Shaping an antibody interface for MLBr01808

The target is the VWFA domain of MLBr01808, a UPF0353 protein from Mycobacterium leprae. Its binding site combines a helical surface with neighboring loops, mixing hydrophobic and charged side chains.

Target sequence: VVMLVIDVSQSMRATDVEPNRMAAAQEAAKQFAGELTPGINLGLIAYAGTATVLVSPTTNRYATKNALDKLQFADRTATGEAIFTALQAIATVGAVIGGGEMPPPARIVLFSDGKETMPTNPDNPKGAYTAARTAKDQGVPISTISFGTVYGFVEINGQRQPVPVDDETMKKVAQLSGGNSYNAATLAELKAVYASL

Starting antibody Fv: VH: EVQLVQSGAEVKKPGESLKISCKGSGYLKTWDIIGWVRQMPGKGLEWMGIILLSTSETRYSPSFQGQVTISADKSITTAYLQWSSLKASDTAMYYCARESISFSSPDPLLWGQGTLVTVSS VL: DIVMTQTPLSSPVTLGQPASISCRSSQSVTEIDGKRFLSWLQQRPGQPPRLLIYEASNRASGVPDRFSGSGAGTDFTLKISRVEAEDVGVYYCMQDLSVPYTFGGGTKVEIK

The predicted pose of the binder on its target:
């Protein structure tokens, strides 16, 4: 089981990755869905101030690709909640498919610029680092794909706001969970991520 | 629906050990947070510490660090508060509380009924 | 630790009249995006605490609409528009932004 978790927060409007962070993440996620071994169940979560399961784990790649095309920006960034939501979805599918004793292998792939705003301290009990440690303990590694540069900015309410990428947070989430961290600088790097999964 | 059921009242002497429990009935997610709160007679509420059920990771308030042990048994969805050597000043009501991980939960904080601990010679 | 200071300590009110309780934190419990890590609890005599308000202004399940919360940053208010006999008890604010979580000292609401 693979859960795609995509950040749709306002910082993903930044154009320091062409055409913008979210469009790059959408395209990378669609390419991943197309490359994933056909028998593997794939789910999709979009998150900002809350996390929503848009596609429950399924082998139907069109469901995921269609949902990716319909993503909309939202306020705030609750990365920890998004990871916990993915873990719940994995546990639910594991109980149905695996018969309850030996859960099937599972992985989370997180597409984000790394900045968490709910809460801003990732070691808060609801923060991204706490969620990553929980994923490790459940045997679910998180691979992270970061989008953005330190010079990124967005316009919010007519004002320019700096939204630097937080590669350190993304690396730490991967490290704490036993996964790998990647930057979306090239398609070749993304293809290597897909192959390693 | 989730309910928290705590163990019954305790009457103890100074120097005795004690372990009280807080059991989730109904559906309790393995990544929810269980906290312990002390209320001394006639006083307010104090957070003692929390435990993450998924990892058994604990975080204590500084004034309770080293004074109590918080633990959990995930197989029966139960959290514990434990003293190795009780003092008369430990006489209080002890509550457990469950905090939902989800920011969208309509009931993000639920409380147990309390356990009265009386420590007297 | 984030210190939570409540005023007043005691609020005797006439039945049917409003009550207002203030809570001030030693540092902001509002994040940049506006998330407010502030809750209000009610403790009736002889009962465990009960969640009334979360995220400063959201009523918990089963809480009457005469209870309302407001505020941001370091200053928060709980209002009871028309106090009823069942509202007697102690009210606490609580922050869950930073561990350790902390409570205000409590405000006793009673009928005079």

All structures here are computer models, and all effects on binding are predicted from them rather than measured. HC and LC mark the antibody's heavy and light chains, each numbered sequentially; unmarked residues belong to the target. Each round mutates the best design so far, the incumbent.

1. What does HC W31F with LC K35Y do? The tryptophan rests against Phe84, Leu87 and Gln88, and the lysine against Met118. Prediction: The pair is strongly favored by the calculation and becomes the incumbent. HC Phe31 adds Thr134 and Gln138, LC Tyr35 adds Arg76, and HC Ser104 gains a hydrogen bond to Thr50. Broader packing probably helps, though neither mutation is tested alone.

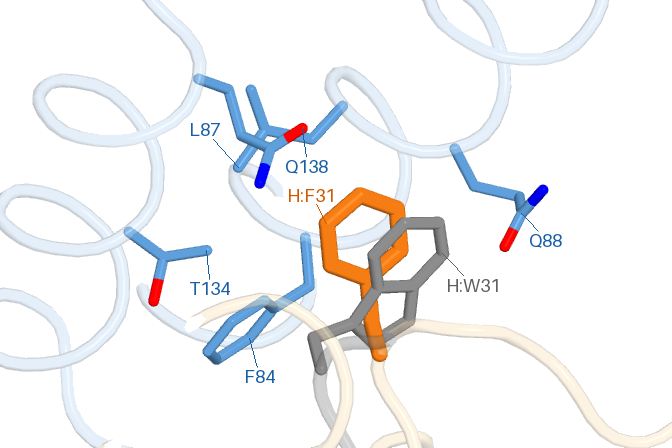
HC W31F, with the old side chain gray, the new orange, and target residues Phe84, Leu87, Gln88, Thr134 and Gln138 blue. Each close-up shows one of several predicted models, with close polar atoms joined by dashes; the discussion ignores those that don't recur across predictions.

2. How does HC T55I with LC F37D fare? The threonine meets Thr134 and Asp137, while the phenylalanine covers Pro119. Prediction: The mutations are predicted to be tolerated, and the incumbent stays. HC Ile55 keeps both partners. LC Asp37 loses Pro119, but new contacts from LC Ile32 to Thr117 and Thr120 may compensate.

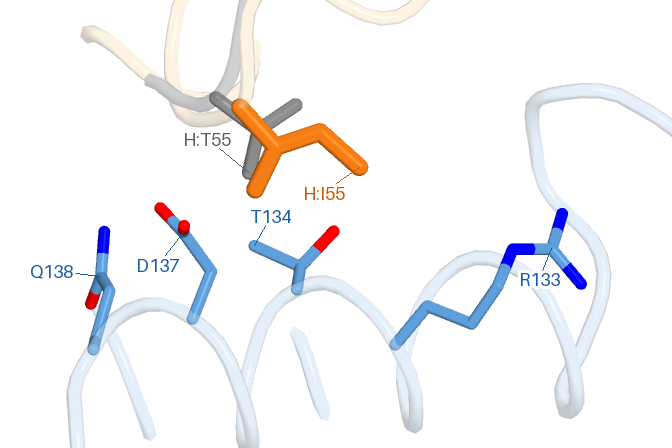
HC T55I beside Arg133, Thr134, Asp137 and Gln138.

3. What about HC T30I/S54V? The threonine only grazes Gln88, and the serine brushes Thr134, Asp137 and Gln138. Prediction: This variant is superior by the score and is carried forward. HC Ile30 has no lasting target contact and HC Val54 remains peripheral, so the contacts do not explain the gain.

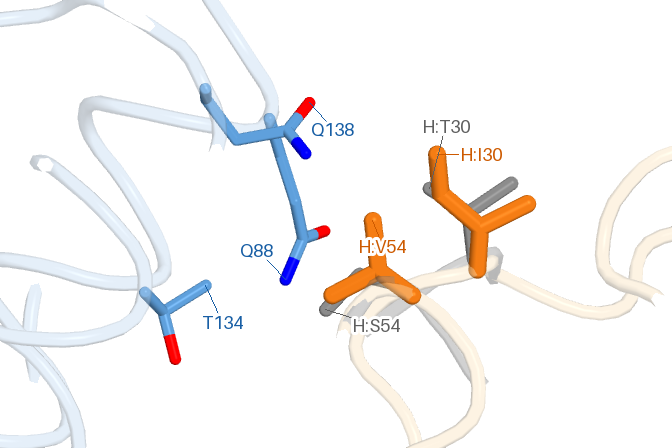
HC T30I/S54V near Gln88, Thr134 and Gln138.

4. What follows from HC K29S/T55S? The lysine hardly reaches Gln88; the threonine lies against Thr134 and Asp137. Prediction: The pair is expected to help and joins the incumbent. HC Ser29 hydrogen-bonds to Gln88, while HC Ser55 keeps only Asp137. HC Leu52 picks up Phe84 as HC Phe31 releases it and Gln138. A short hydroxyl side chain may suit Gln88's amide, though the repacking could also matter.

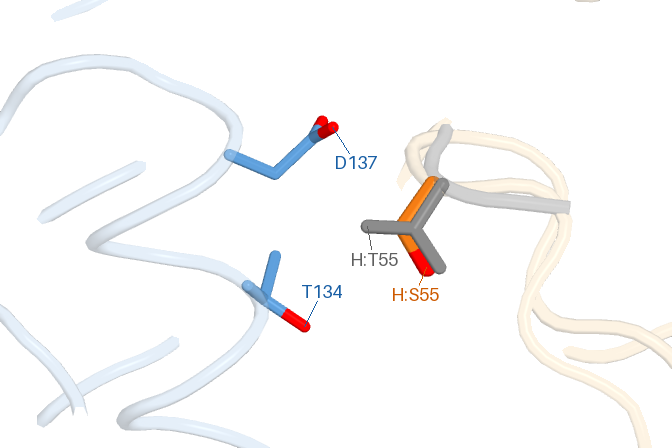
HC T55S next to Thr134 and Asp137.

5. How does the third heavy-chain binding loop respond to HC S100T/F103L? The serine's backbone hydrogen-bonds to Lys126, and the phenylalanine nestles among Ala78, Glu81, Met118, Pro119 and Lys126. Prediction: The calculation finds little difference, leaving the incumbent in place. HC Leu103 packs against only Met118 and Lys126, but backbone hydrogen bonds to Glu81 and Lys126 survive and perhaps anchor the loop.

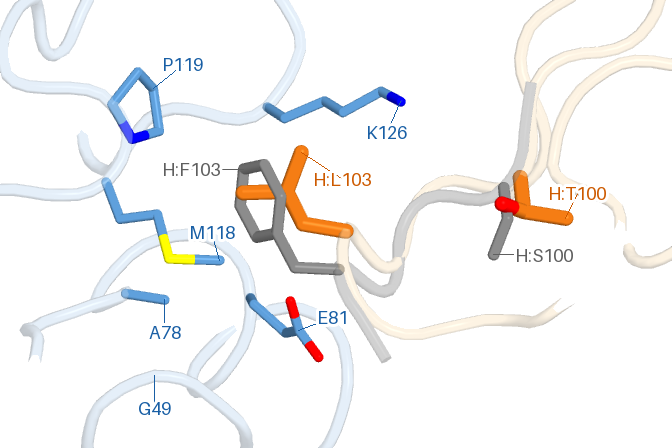
HC S100T/F103L among Ala78, Glu81, Met118, Pro119 and Lys126.

6. What happens with the larger side chains of HC I50W/S102Y? The isoleucine touches Pro125, and the serine hydrogen-bonds to Glu81. Prediction: The pair is predicted to be damaging and is dropped. HC Trp50 retains Pro125. HC Tyr102 spreads over Glu81, Phe84 and Thr85 and bonds to Gln88, but loses the Glu81 hydrogen bond. Bonds from HC Ser29 to Gln88 and HC Arg59 to Thr130 also vanish, suggesting that bulk disturbs the polar contacts.

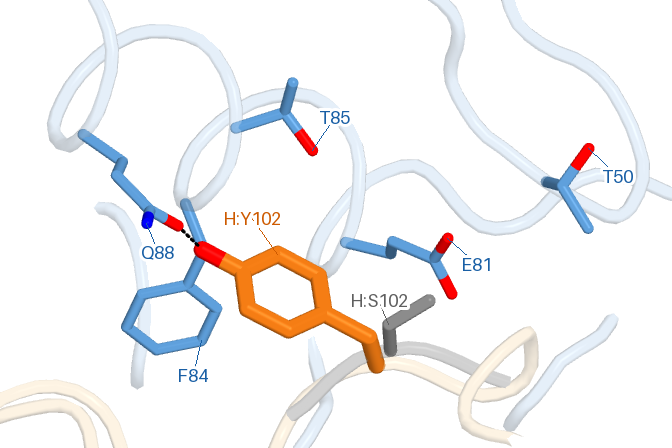
HC S102Y with Glu81, Phe84, Thr85 and Gln88.

7. Where does HC F103Y with LC Y101D rank? The phenylalanine sits between Glu81 and the Met118 loop, while the light-chain tyrosine skims Pro125. Prediction: It is about level by the score, so the incumbent remains. HC Tyr103 keeps the old contacts except Pro119, and LC Asp101 makes no stable contact. Preserving the heavy-chain ring probably limits disruption.

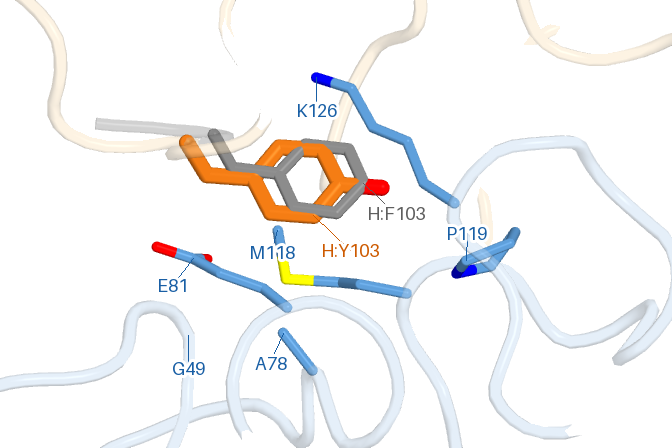
HC F103Y amid Ala78, Glu81, Met118, Pro119 and Lys126.

8. What comes of replacing acidic residues through HC E57Y and LC D33T? The glutamate forms a salt bridge with Arg133; the aspartate packs against and hydrogen-bonds to Arg76 and Thr117. Prediction: The combination is expected to hurt and is set aside. HC Tyr57 trades the salt bridge for contact with Thr130, HC Arg59 loses its bonds to Asp123 and Thr130, and LC Thr33 loses the Thr117 bond. The glutamate plausibly helps the neighboring arginines sit close despite their like charges.

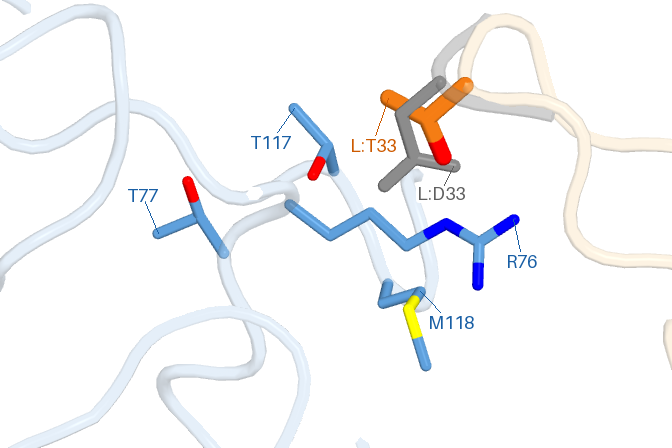
LC D33T alongside Arg76, Thr77, Thr117 and Met118.

9. What is the effect of LC Y35I/Y101W? The first tyrosine leans on Arg76 and Met118, and the second just reaches Pro125. Prediction: The calculation disfavors this variant, and it is not kept. LC Ile35 holds only Met118, while LC Trp101 has no persistent partner. Isoleucine may lack the reach and flat face needed to lie along Arg76.

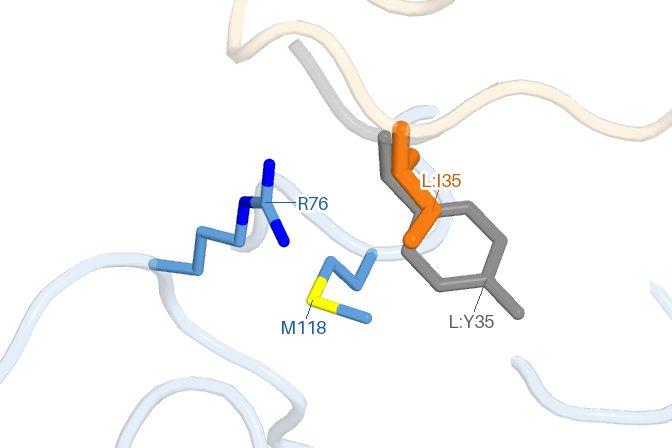
LC Y35I beside Arg76 and Met118.

10. How does HC I101V with LC I32M compare? The heavy-chain isoleucine contacts Phe84; the light-chain one grazes Thr120. Prediction: Little change is expected, and the incumbent stands. HC Val101 still reaches Phe84, suggesting that a smaller hydrophobic group suffices, while LC Met32 gives up only a marginal contact.

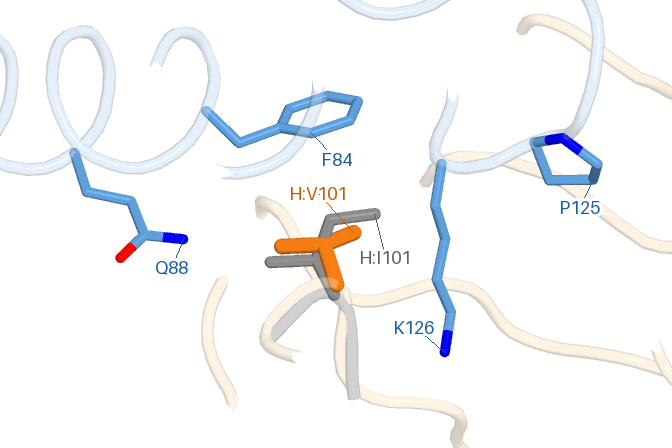
HC I101V near Phe84, Gln88, Pro125 and Lys126.

11. What do the tryptophans of HC I33W and LC F37W bring? The isoleucine lies against Pro125 and Lys126, and the phenylalanine against Pro119. Prediction: Together they are predicted to be advantageous, giving a new incumbent. HC Trp33 packs against Pro125 and Thr130 and hydrogen-bonds to the Pro125 backbone. LC Trp37 keeps Pro119, and HC Leu52 gains Thr134. An indole can both cover proline and donate a hydrogen bond, which may contribute to the joint gain.

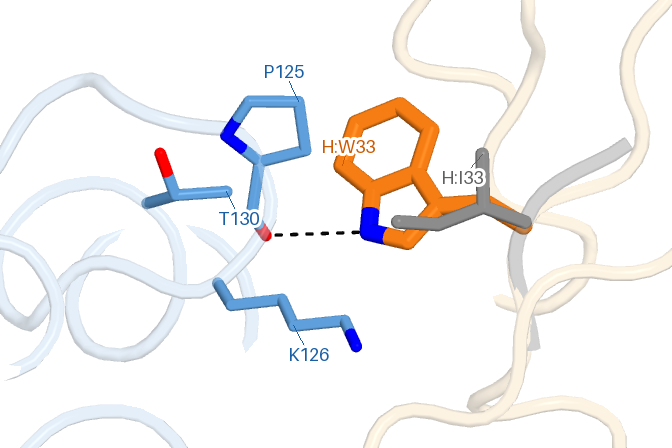
HC I33W with Pro125, Lys126 and Thr130.

12. What does LC I32S/L97K change? The isoleucine now has no regular partner, and the leucine's backbone hydrogen-bonds to Asn124. Prediction: The pair is neutral by the score and is not adopted. LC Ser32 stays unengaged and LC Lys97 keeps the backbone bond, which presumably depends little on the side chain.

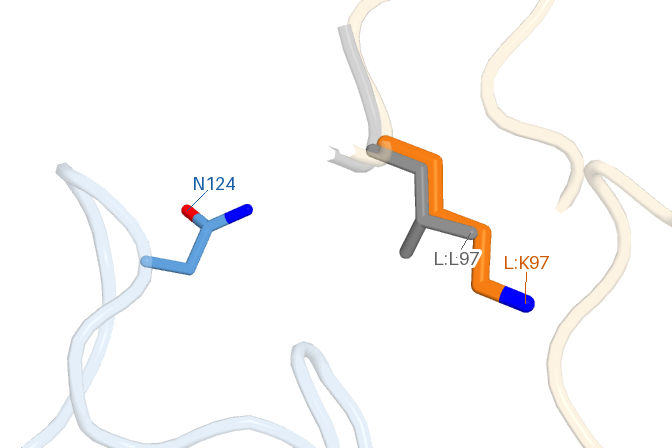
LC L97K next to Asn124.

13. How do HC I101L and LC D33S perform? The isoleucine meets Phe84, while the aspartate engages Arg76 and Thr117. Prediction: They are predicted to be tolerated, without displacing the incumbent. HC Leu101 retains Phe84, and LC Ser33 keeps both partners, bonding to Thr117's backbone. A hydrogen bond may matter more here than a negative charge.

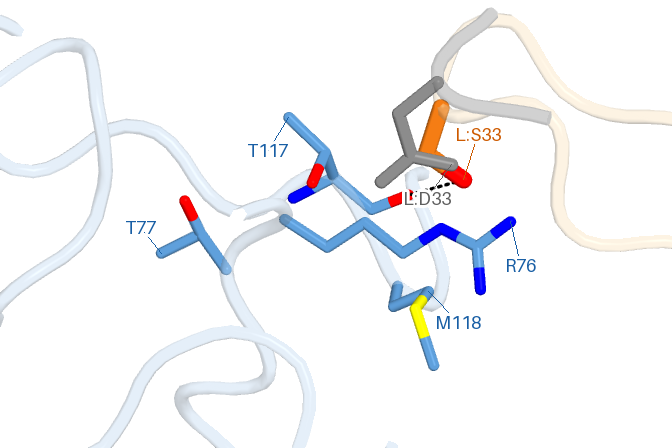
LC D33S near Arg76, Thr77, Thr117 and Met118.

14. What results from HC L52Y with LC Y35S? The leucine spans Phe84 and Thr134, and the tyrosine spans Arg76 and Met118. Prediction: Inferior by the score, this variant is discarded. HC Tyr52 keeps its partners, but HC Phe31 loses Thr134 and LC Ser35 loses Arg76. The missing light-chain ring is again a plausible cause, as is heavy-chain crowding.

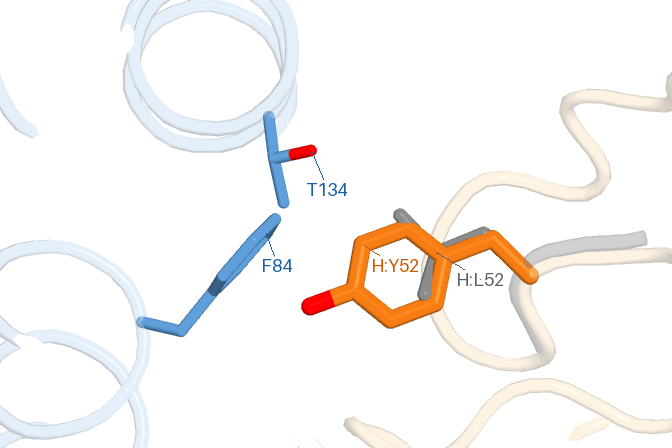
HC L52Y beside Phe84 and Thr134.

15. What about HC I101M with LC G34Q? The isoleucine rests on Phe84, and the glycine lightly brushes Arg76. Prediction: The calculation has no clear preference, so the incumbent is retained. HC Met101 still meets Phe84 and LC Gln34 remains marginal, which likely explains the similar result.

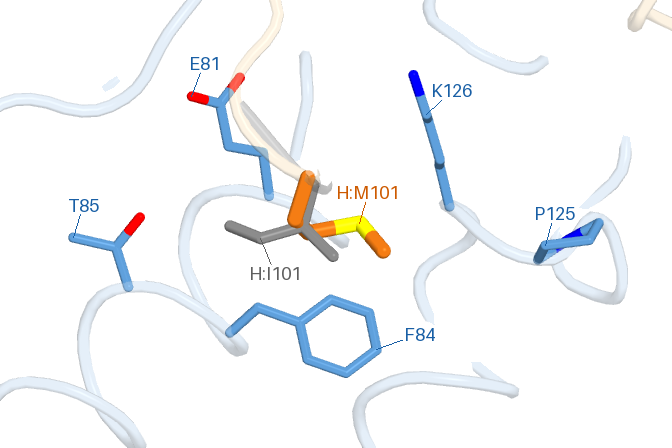
HC I101M among Glu81, Phe84, Thr85, Pro125 and Lys126.

The best design comes from round 11 and carries HC K29S/T30I/W31F/I33W/S54V/T55S and LC K35Y/F37W. It is far superior to the start by the score, with a confidently predicted interface.

Final sequence: VH: EVQLVQSGAEVKKPGESLKISCKGSGYLSIFDWIGWVRQMPGKGLEWMGIILLVSSETRYSPSFQGQVTISADKSITTAYLQWSSLKASDTAMYYCARESISFSSPDPLLWGQGTLVTVSS VL: DIVMTQTPLSSPVTLGQPASISCRSSQSVTEIDGYRWLSWLQQRPGQPPRLLIYEASNRASGVPDRFSGSGAGTDFTLKISRVEAEDVGVYYCMQDLSVPYTFGGGTKVEIK

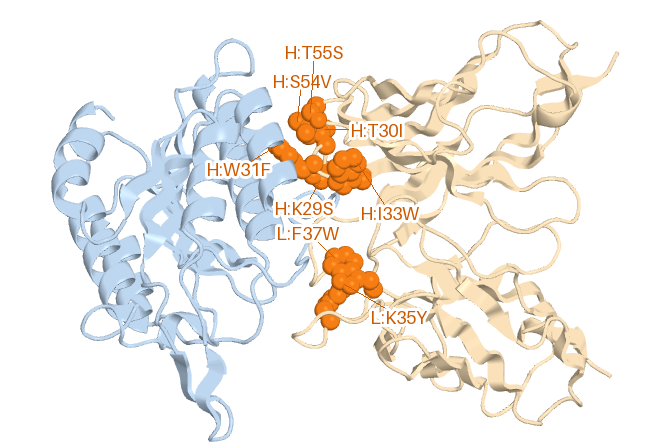
The final complex, with the target pale blue, the binder pale orange and mutated side chains as orange spheres.

On the target's loops, the predictions favor aromatic faces: LC Tyr35 against Arg76 and Met118, and HC Trp33 against Pro125. LC Trp37 covers Pro119, though that contact appears less essential. On the helices, they favor hydrophobic packing from HC Phe31, HC Leu52 and HC Ile101 around Phe84, Leu87 and Thr134, with valine, leucine or methionine also tolerated at HC position 101.

They also favor keeping the polar framework: acidic HC Glu57 and HC Glu99 opposite Arg133 and Lys126, small HC Ser102 and the HC Phe103 backbone at Glu81, and a hydrogen-bonding partner for Thr117 at LC position 33. Disfavored designs remove the ring at LC 35, enlarge HC 50 and 102 together, or lose both the Arg133 salt bridge and the Thr117 bond. Because the mutations come in pairs, each single-position preference remains an inference.